Client: An exposed phenylalanine sits on a strand in this site on MC051L, from Molluscum contagiosum virus. The target sequence is: MKESLSRPPSPWLFALLLFFSASFLHAGRDCPEPPAVSVNVMVVATCTGCGHHPMSILSWIVNGTHWPNQGPMRVHRTPNGTQLRRRAFFGGGDFHKNLTCRLLDGYGSSSQKFMLRNLW

My starting design, a helical minibinder of 83 residues, is: MSELKKRMVDFLVKHTLPYLGSEESAEDFRESLEKLSEENLIKVFIEFVDGELDEGAGDSPVAQNEEFLETVEELMEEIEKVQ

Predicted complex (target, then binder):
């Protein structure tokens, strides 16, 4: 209580604190919609999507077909829900390919498209 | 190529091999790793290991692989010396 900077309660301050608290909770979201892709030095990419549906499948598609050079789908529990991750691996011959990470669930599909060339 | 870089490339190719659809893909991947700077290869190595050991993956086979874990420990020690 000494040196307490006890300011009078402010209705505006309480409203701001509630607003920021809600924003911080949403800012901690670990489950992007649509799937998000992170590329590490053009040789590996990680696709991250939402595992809301128990039969959700995250997969890599390159030039319209299944990309054979991908790892297993991994499931991550977070405080904000279930996150899916899947890595894909590339060599120099893949630089100009159209890359798609696709999430297929019980409600439909969503995807993120890109080209490795466009990410550096 | 430094000995550290060579060891990281060998490690990455060995443990990525199960995810690669062909020997041609494995050769392309190795060549791409060899072209990276040591600094960038370290980033790839760290991210790969984190991805393999991810606790959210459940019963990861590499968590019971003593050779994998020992090699990671050795390489991380060497990485700390050059940073």
């Amino acid at each position: 209580m000494k040196e307490s900077l006890s300011r009078p309660p402010s209705p505006w301050l309480f409203a701001l604190l509630l607003f920021f608290s809600a924003s911080f909770l949403h800012a901690g979201r670990d489950c992007p919609e649509p799937p998000a892709v992170s590329v590490n030095v053009m040789v590996v990419a990680t696709c991250t999507g939402c595992g809301h549906h128990p039969m959700s499948i995250l997969s890599w598609i390159v030039n319209g077909t299944h990309w054979p050079n991908q790892g297993p789908m991994r499931v991550h529990r977070t405080p904000n829900g279930t996150q899916l991750r899947r890595r894909a691996f590339f060599g120099g011959g893949d630089f100009h390919k159209n890359l798609t990470c696709r999430l297929l669930d019980g409600y439909g599909s969503s995807s993120q498209k890109f080209m490795l060339r466009n990410l550096w | 190529m430094s000995e550290l870089k060579k060891r990281m490339v060998d490690f990455l190719v060995k443990h990525t091999l199960p995810y690669l659809g062909s020997e041609e893909s494995a050769e392309d991947f190795r060549e791409s790793l060899e072209k990276l700077s040591e600094e960038n290869l370290i980033k790839v190595f760290i991210e790969f290991v984190d991805g393999e050991l991810d606790e959210g993956a459940g019963d990861s086979p590499v968590a019971q692989n003593e050779e994998f874990l020992e090699t990671v420990e050795e390489l991380m020690e060497e990485i700390e010396k050059v940073q």

How do they meet?

Consultant: All structures and outcomes here are computed predictions, with no experimental confirmation. That phenylalanine, target Phe89, is surrounded by binder Thr16, Tyr19, Leu20, Phe29 and Phe48. Binder Val44 rests against target Val41 and Val43, while binder Glu52 and Asp54 form salt bridges with target Arg87 and Arg85, respectively. Each binder mutant is compared with the reference, the best design so far.

Client: What does p.Tyr19Phe/p.Leu33Met/p.Val44Thr do?

Consultant: Predicted binding is greatly reduced. No reliable pose emerges, so only the old contacts can guide us. Binder Tyr19, beside target Gly71, Pro72 and Phe89, loses its hydroxyl, and threonine brings polarity where Val44 meets the target's valines. Either may hurt, as may the change at Leu33, which only grazes target Val43.

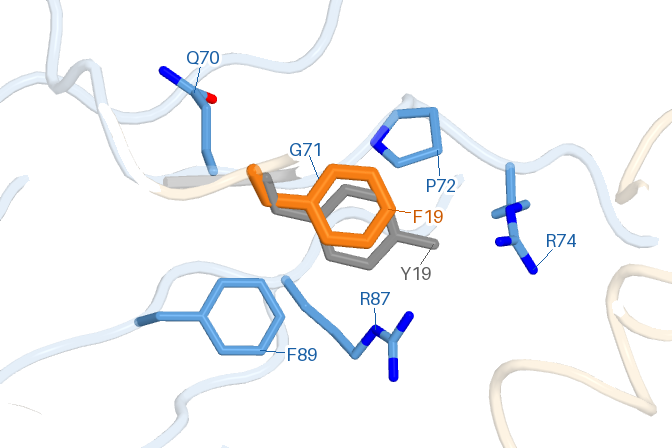
Substitution p.Tyr19Phe is overlaid on the reference pose near target Pro72 and Phe89, with the old side chain gray, the new one orange and target residues blue. Each close-up shows one of several predicted models, with close polar atoms joined by dashes; the text counts only contacts that most of the models share.

Client: And p.Glu47Met/p.Glu52Arg?

Consultant: The predicted effect is strongly negative, and the binder's placement becomes uncertain. In the reference, Glu47 touches target Asn40 and Glu52 pairs with target Arg87. Reversing the latter charge plausibly turns attraction into repulsion, though neither substitution is isolated.

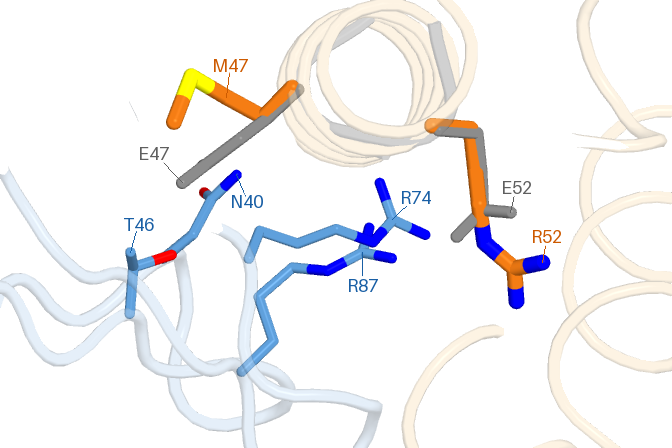
Substitutions p.Glu47Met/p.Glu52Arg are overlaid on the reference pose near target Asn40, Arg74 and Arg87.

Client: What about p.Ser32Leu/p.Asp54Leu?

Consultant: Predicted binding is sharply reduced, with no dependable pose. Binder Ser32 hydrogen-bonds to the backbone of target Gly92, and binder Asp54 engages target His76 and Arg85. A leucine side chain cannot make these polar interactions, which may explain the loss.

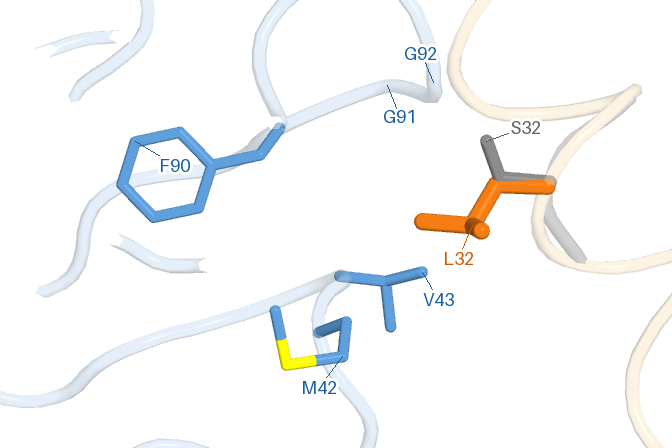
Substitution p.Ser32Leu is overlaid on the reference pose near target Val43, Gly91 and Gly92.

Client: How does p.Glu47Asp/p.Gly51Trp fare?

Consultant: Predicted binding is improved, and this becomes the reference. On helix 3, Trp51 keeps glycine's backbone hydrogen bond to target Arg74 and adds packing against target Arg74, Arg85, Arg86 and Arg87. A broad aromatic ring suits arginine's flat, charged end and long stem. However, the shorter Asp47 also withdraws from target Asn40 and the pose shifts, so tryptophan's role is an inference.

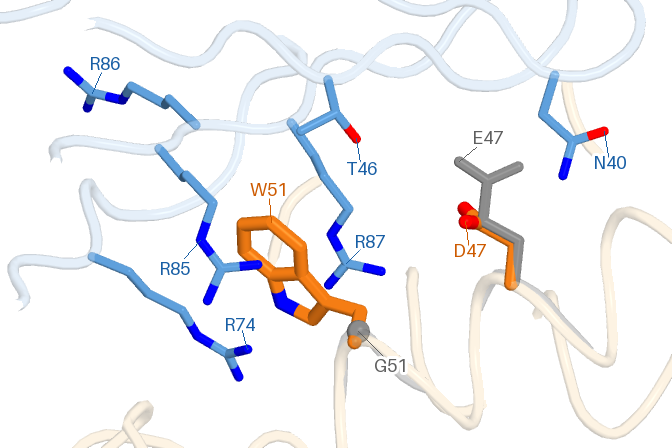
Substitutions p.Glu47Asp/p.Gly51Trp appear near target Asn40, Arg74, Arg85 and Arg87, with the old binder overlaid on the new pose.

Client: What happens with p.Tyr19Asn/p.Ser32Thr/p.Glu70Lys?

Consultant: The predicted effect is positive, and all three are carried forward. Asn19, on helix 1, gives up target Pro72 but restores a backbone hydrogen bond to target Gln70, lost in the previous mutant. Thr32 keeps the bond to target Gly92 and now reaches target Val43, presumably with its extra methyl. Lys70 has no lasting contact. The credit cannot be divided.

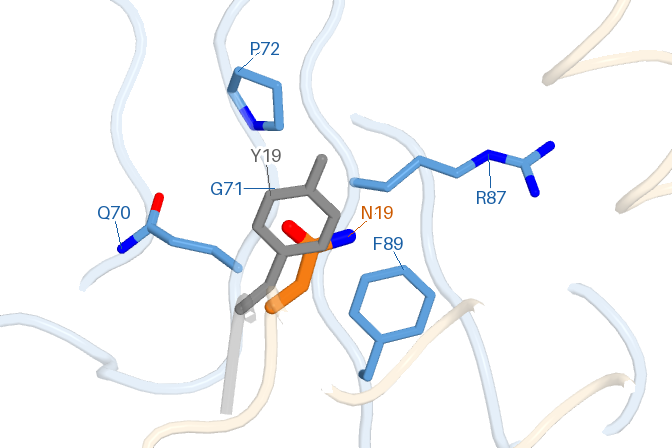
Substitution p.Tyr19Asn is shown with target Gln70, Gly71 and Phe89.

Client: And p.Leu20Met/p.Ser25Asp/p.Trp51Phe/p.Glu77Lys?

Consultant: Predicted binding is essentially unchanged, so the reference stays. Phe51 reproduces tryptophan's contacts with target Thr46 and the arginines, suggesting that a smaller ring can serve. Met20 and Asp25 both retain target Asn69, and Lys77 only brushes target Trp12.

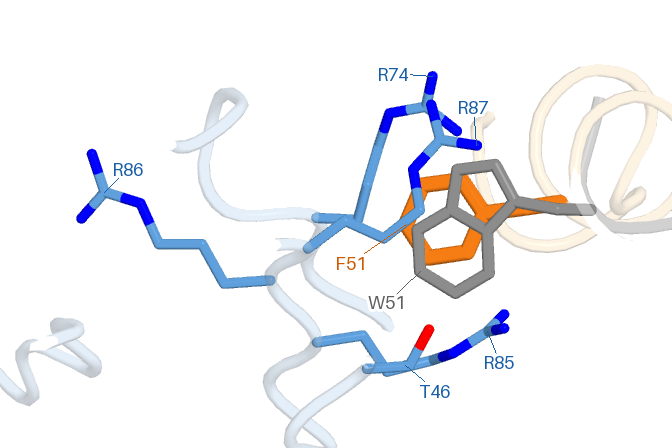
Substitution p.Trp51Phe is shown with target Thr46, Arg74, Arg85 and Arg87.

Client: What of p.Ser25Asp/p.Val72Ala/p.Glu73Tyr?

Consultant: The predicted effect is about neutral. On helix 4, Tyr73 trades glutamate's hydrogen bond to target Ser10 for packing against target Leu13, perhaps an even exchange. Asp25 adds packing against target Asn69, and binder position 72 has no stable contact either way.

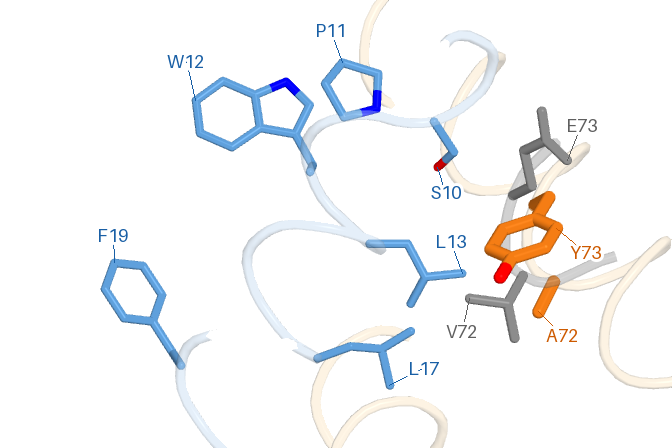
Substitutions p.Val72Ala/p.Glu73Tyr are shown with target Ser10 and Leu13.

Client: And p.Leu20Met/p.Glu73Tyr?

Consultant: Predicted binding stays about level. Met20 keeps target Asn69 but loses target Phe89, while Tyr73 leaves target Ser10 for Trp12.

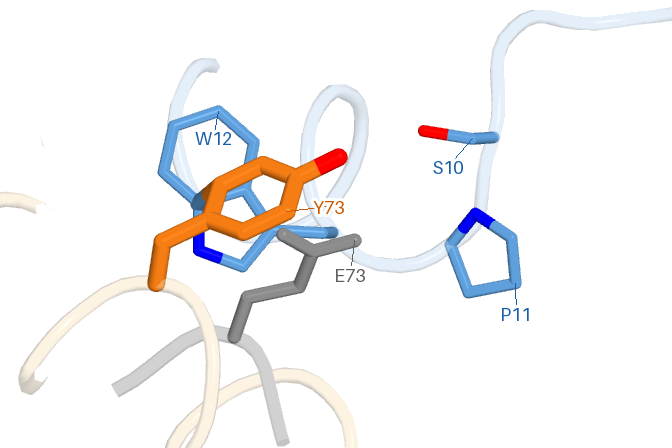
Substitution p.Glu73Tyr is shown with target Ser10, Pro11 and Trp12.

Client: How about p.Ser25Asp/p.Glu39Lys?

Consultant: This leaves predicted binding much the same. Aspartate on helix 2 hydrogen-bonds to target Asn69 as serine does. Binder position 39 has no persistent target contact, which probably makes its charge reversal tolerable.

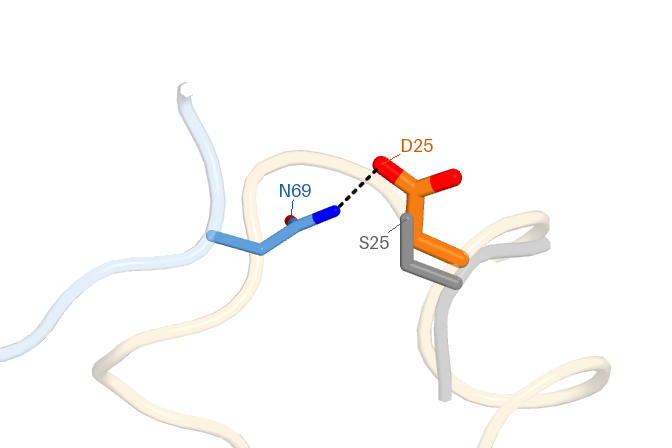
Substitution p.Ser25Asp is shown with target Asn69.

Client: What does p.Leu20Ile/p.Leu36Trp/p.Val44Leu/p.Asp59Asn give?

Consultant: A large negative predicted effect. Ile20 loses target Phe89 and scarcely reaches target Asn69. Trp36 spreads across target Val41, Met42 and Val43, and binder Leu44 exchanges target Val43 for target Val44. Asn59 stays clear. The larger side chains may disturb a close fit, even while touching new residues.

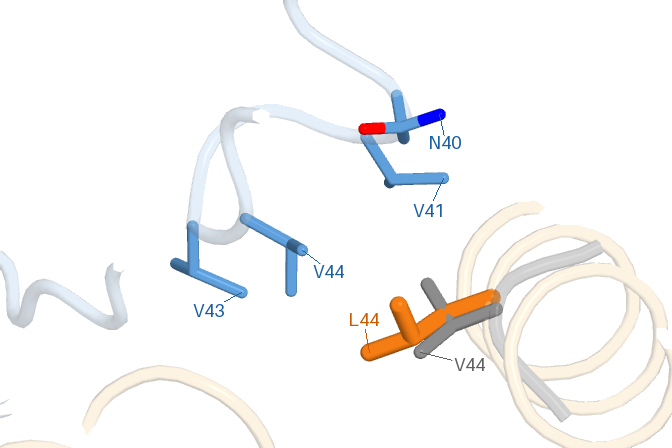
Binder substitution p.Val44Leu is shown with target Val41, Val43 and Val44.

Client: And p.Ser25Asp/p.Glu73Tyr?

Consultant: Predicted binding is effectively unchanged. The pose shifts, and Tyr73 leaves target Ser10 for Trp12, Ala15, Leu16 and Phe19, while Asp25 holds target Asn69. Binder Asp47 loses polar bonds to target Asn40 and Arg87, possibly offsetting the added packing.

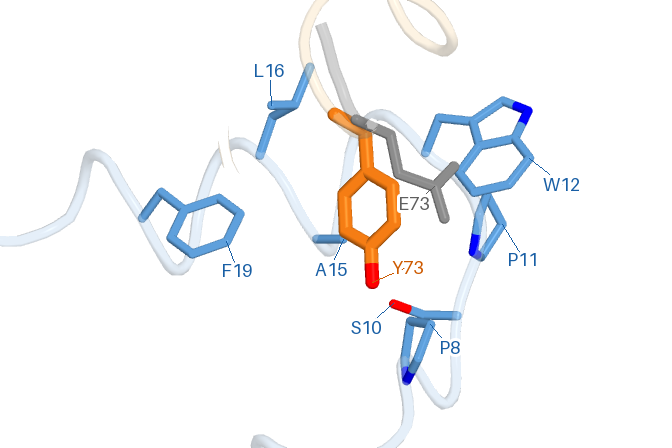
Substitution p.Glu73Tyr is shown with target Trp12, Ala15, Leu16 and Phe19.

Client: What about p.Ser25Pro/p.Lys43Tyr/p.Trp51Arg/p.Ala57Lys?

Consultant: Predicted binding is heavily reduced, and no trustworthy pose remains. Binder Trp51 and Ala57 both lie against target Arg74 in the reference, so positive charges there may be repelled. Proline also removes the side chain that bonds to target Asn69, whereas binder Lys43 has little contact to lose.

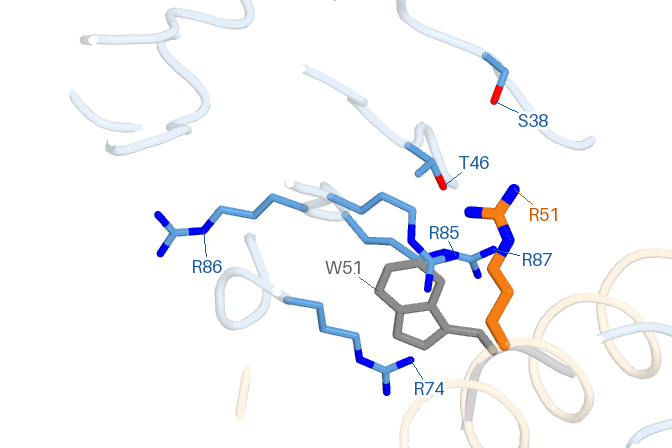
Substitution p.Trp51Arg is overlaid on the reference pose near target Arg74, Arg85 and Arg87.

Client: And p.Leu33Ile/p.Leu36Phe/p.Glu52Met/p.Glu55Lys?

Consultant: The predicted effect is severely negative, leaving the pose unresolved. The two leucines normally cover target Val43 and Val41, and Glu52 pairs with target Arg74 in this reference. Altered packing or the missing salt bridge could be responsible; binder Glu55 has no regular partner.

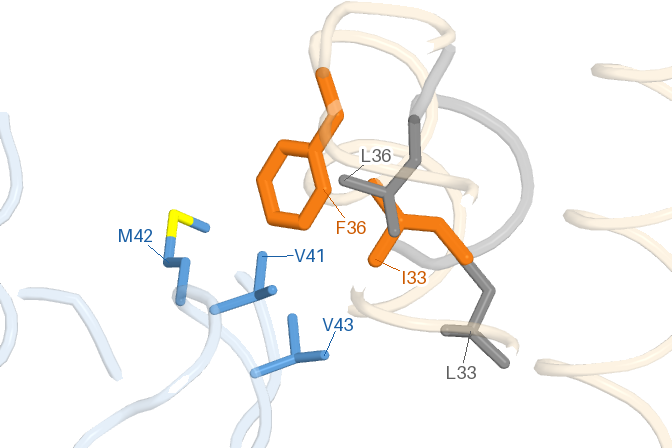
Substitutions p.Leu33Ile/p.Leu36Phe are shown with target Val41, Met42 and Val43.

Client: How does p.Asp59Thr/p.Met76Ile compare?

Consultant: There is no appreciable change in predicted binding. Ile76 gains contact with target Leu13 without evident benefit, and binder loop position 59 remains off the interface.

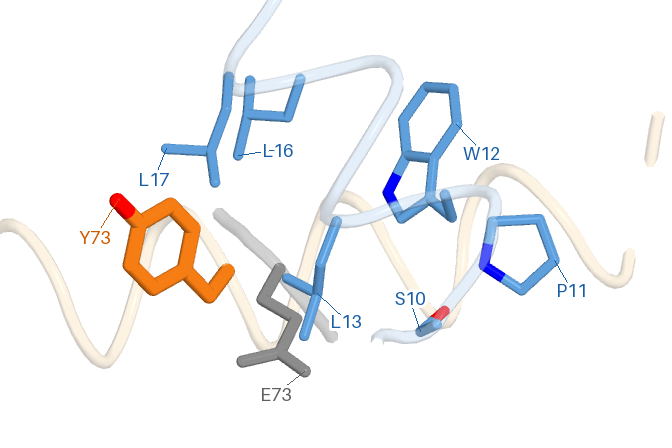
Substitution p.Glu73Tyr is shown with target Ser10 and Leu13.

Client: That comparison skips p.Ser25Asp/p.Glu66Pro/p.Glu73Tyr, which comes just before it. How does that fare?

Consultant: Predicted binding is about unchanged, as it is for p.Asp59Thr/p.Met76Ile. Tyr73 gives up target Ser10 and merely skims target Leu13, Asp25 retains target Asn69, and Pro66 makes no stable contact.

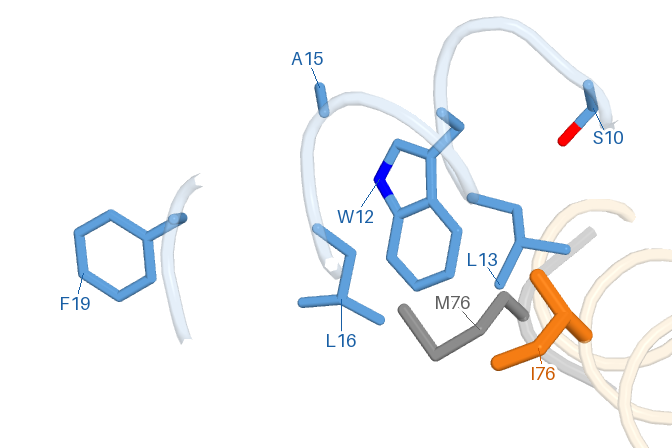
Substitution p.Met76Ile is shown with target Leu13 and Leu16.

Client: And p.Leu20Met/p.Glu66Pro/p.Glu73Tyr?

Consultant: The predicted effect is roughly neutral. Met20 preserves leucine's contacts with target Asn69 and Phe89, Pro66 stays clear, and Tyr73 moves from target Ser10 to Pro9. Its changing partners suggest that this tyrosine has no defined pocket.

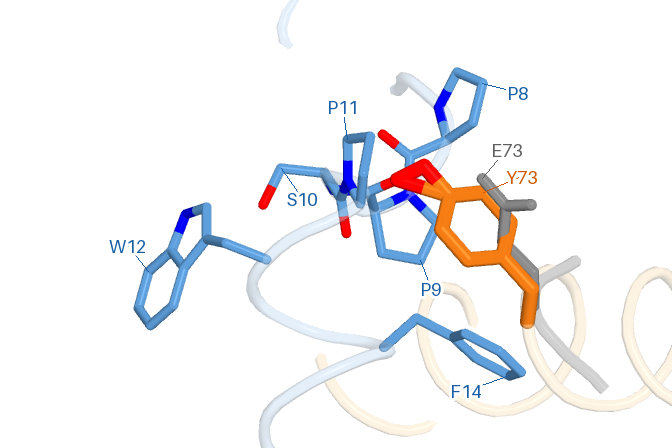
Substitution p.Glu73Tyr is shown with target Pro9, Ser10 and Trp12.

Client: What happens with p.Asn19Ile/p.Leu36Tyr/p.Glu52Gln?

Consultant: Predicted binding is greatly reduced, without a credible pose. Branched isoleucine might disturb the backbone bond to target Gln70, tyrosine might crowd target Val41, and neutral glutamine cannot keep the salt bridge to target Arg74.

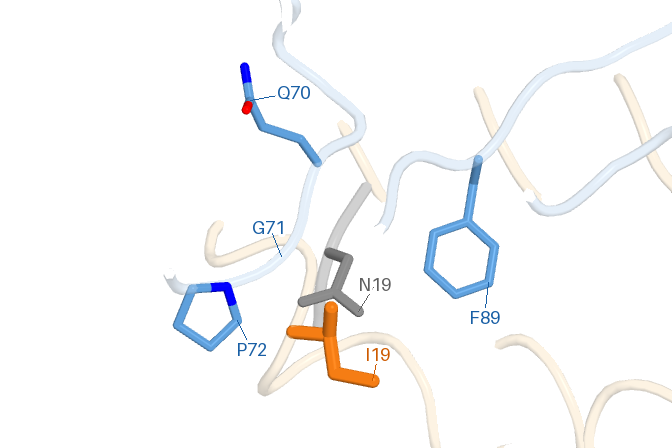
Substitution p.Asn19Ile is shown with target Gln70, Gly71 and Phe89.

Client: And p.Leu20Met/p.Ser25Asp/p.Leu33Val/p.Glu73Tyr?

Consultant: Predicted binding is improved, making this the reference. Met20, Asp25 and Val33 keep their predecessors' partners, and Tyr73 leaves target Ser10 for Pro9. Binder Phe29 gains target Val43, and binder Phe48 gains target Val44 and Phe89, although binder Asp47 loses target Asn40 and Arg87. Only p.Leu33Val is absent from the earlier neutral mutants. A smaller residue against target Val43 may let the phenylalanines settle closer, but the combination could also be responsible.

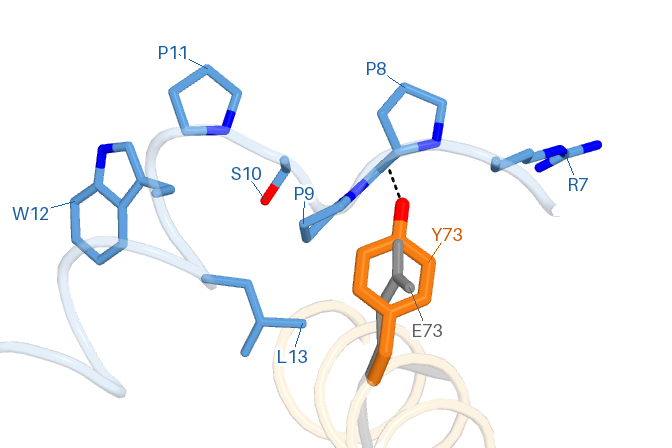
Substitution p.Glu73Tyr is shown with target Pro8, Pro9 and Ser10.

Client: What about p.His15Tyr/p.Trp51Asp?

Consultant: The predicted effect is strongly negative. Asp51 forms salt bridges with target Arg74, Arg85 and Arg87, but loses the backbone bond to Arg74 and packing against Arg74 and Arg85. Charge pairing apparently cannot replace the ring, although Tyr15, with no consistent target contact, may also contribute.

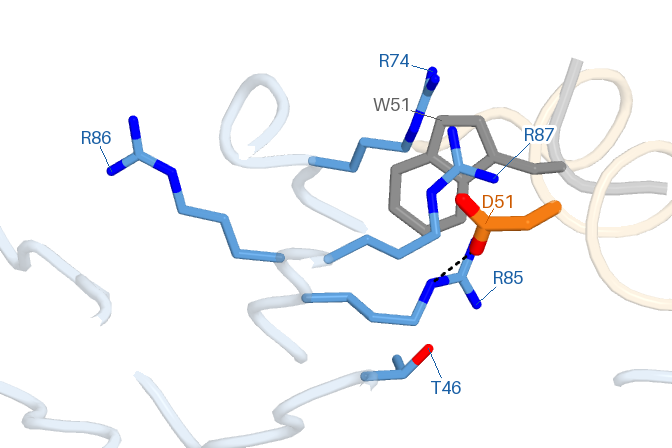
Substitution p.Trp51Asp is shown with target Arg74, Arg85 and Arg87.

Client: Which design is best overall?

Consultant: The one carrying p.Tyr19Asn/p.Leu20Met/p.Ser25Asp/p.Ser32Thr/p.Leu33Val/p.Glu47Asp/p.Gly51Trp/p.Glu70Lys/p.Glu73Tyr. Its predicted binding is greatly improved over the start, and its sequence is: MSELKKRMVDFLVKHTLPNMGSEEDAEDFRETVEKLSEENLIKVFIDFVDWELDEGAGDSPVAQNEEFLKTVYELMEEIEKVQ

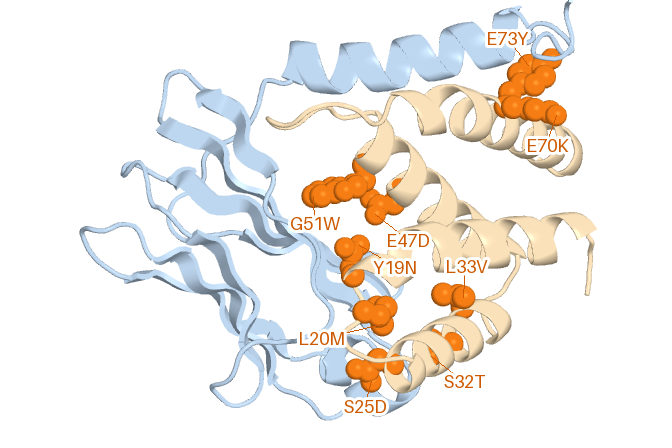
The final complex shows the target in pale blue and the binder in pale orange, with side chains that differ from the start as orange spheres.

Client: So what does this target want from a binder?

Consultant: The predictions favor hydrophobic cover for target Phe89, Val41 and Val43, from binder Phe29 and Phe48, leucine or methionine at 20, and modest aliphatic residues at 33, 36 and 44. They favor an aromatic ring at binder position 51 against the target's arginines, with acids at 52 and 54. Small polar residues suit binder positions 25 and 32, bonding to target Asn69 and Gly92, and binder Asn19 is compatible with a backbone bond to target Gln70. The helix 4 positions sampled appear tolerant.

The predictions argue against either charge at binder position 51, removing the acids at 52 or 54, aromatic bulk at 36, and threonine or leucine at 44. Each warning rests on mutants with several substitutions, so it remains an inference.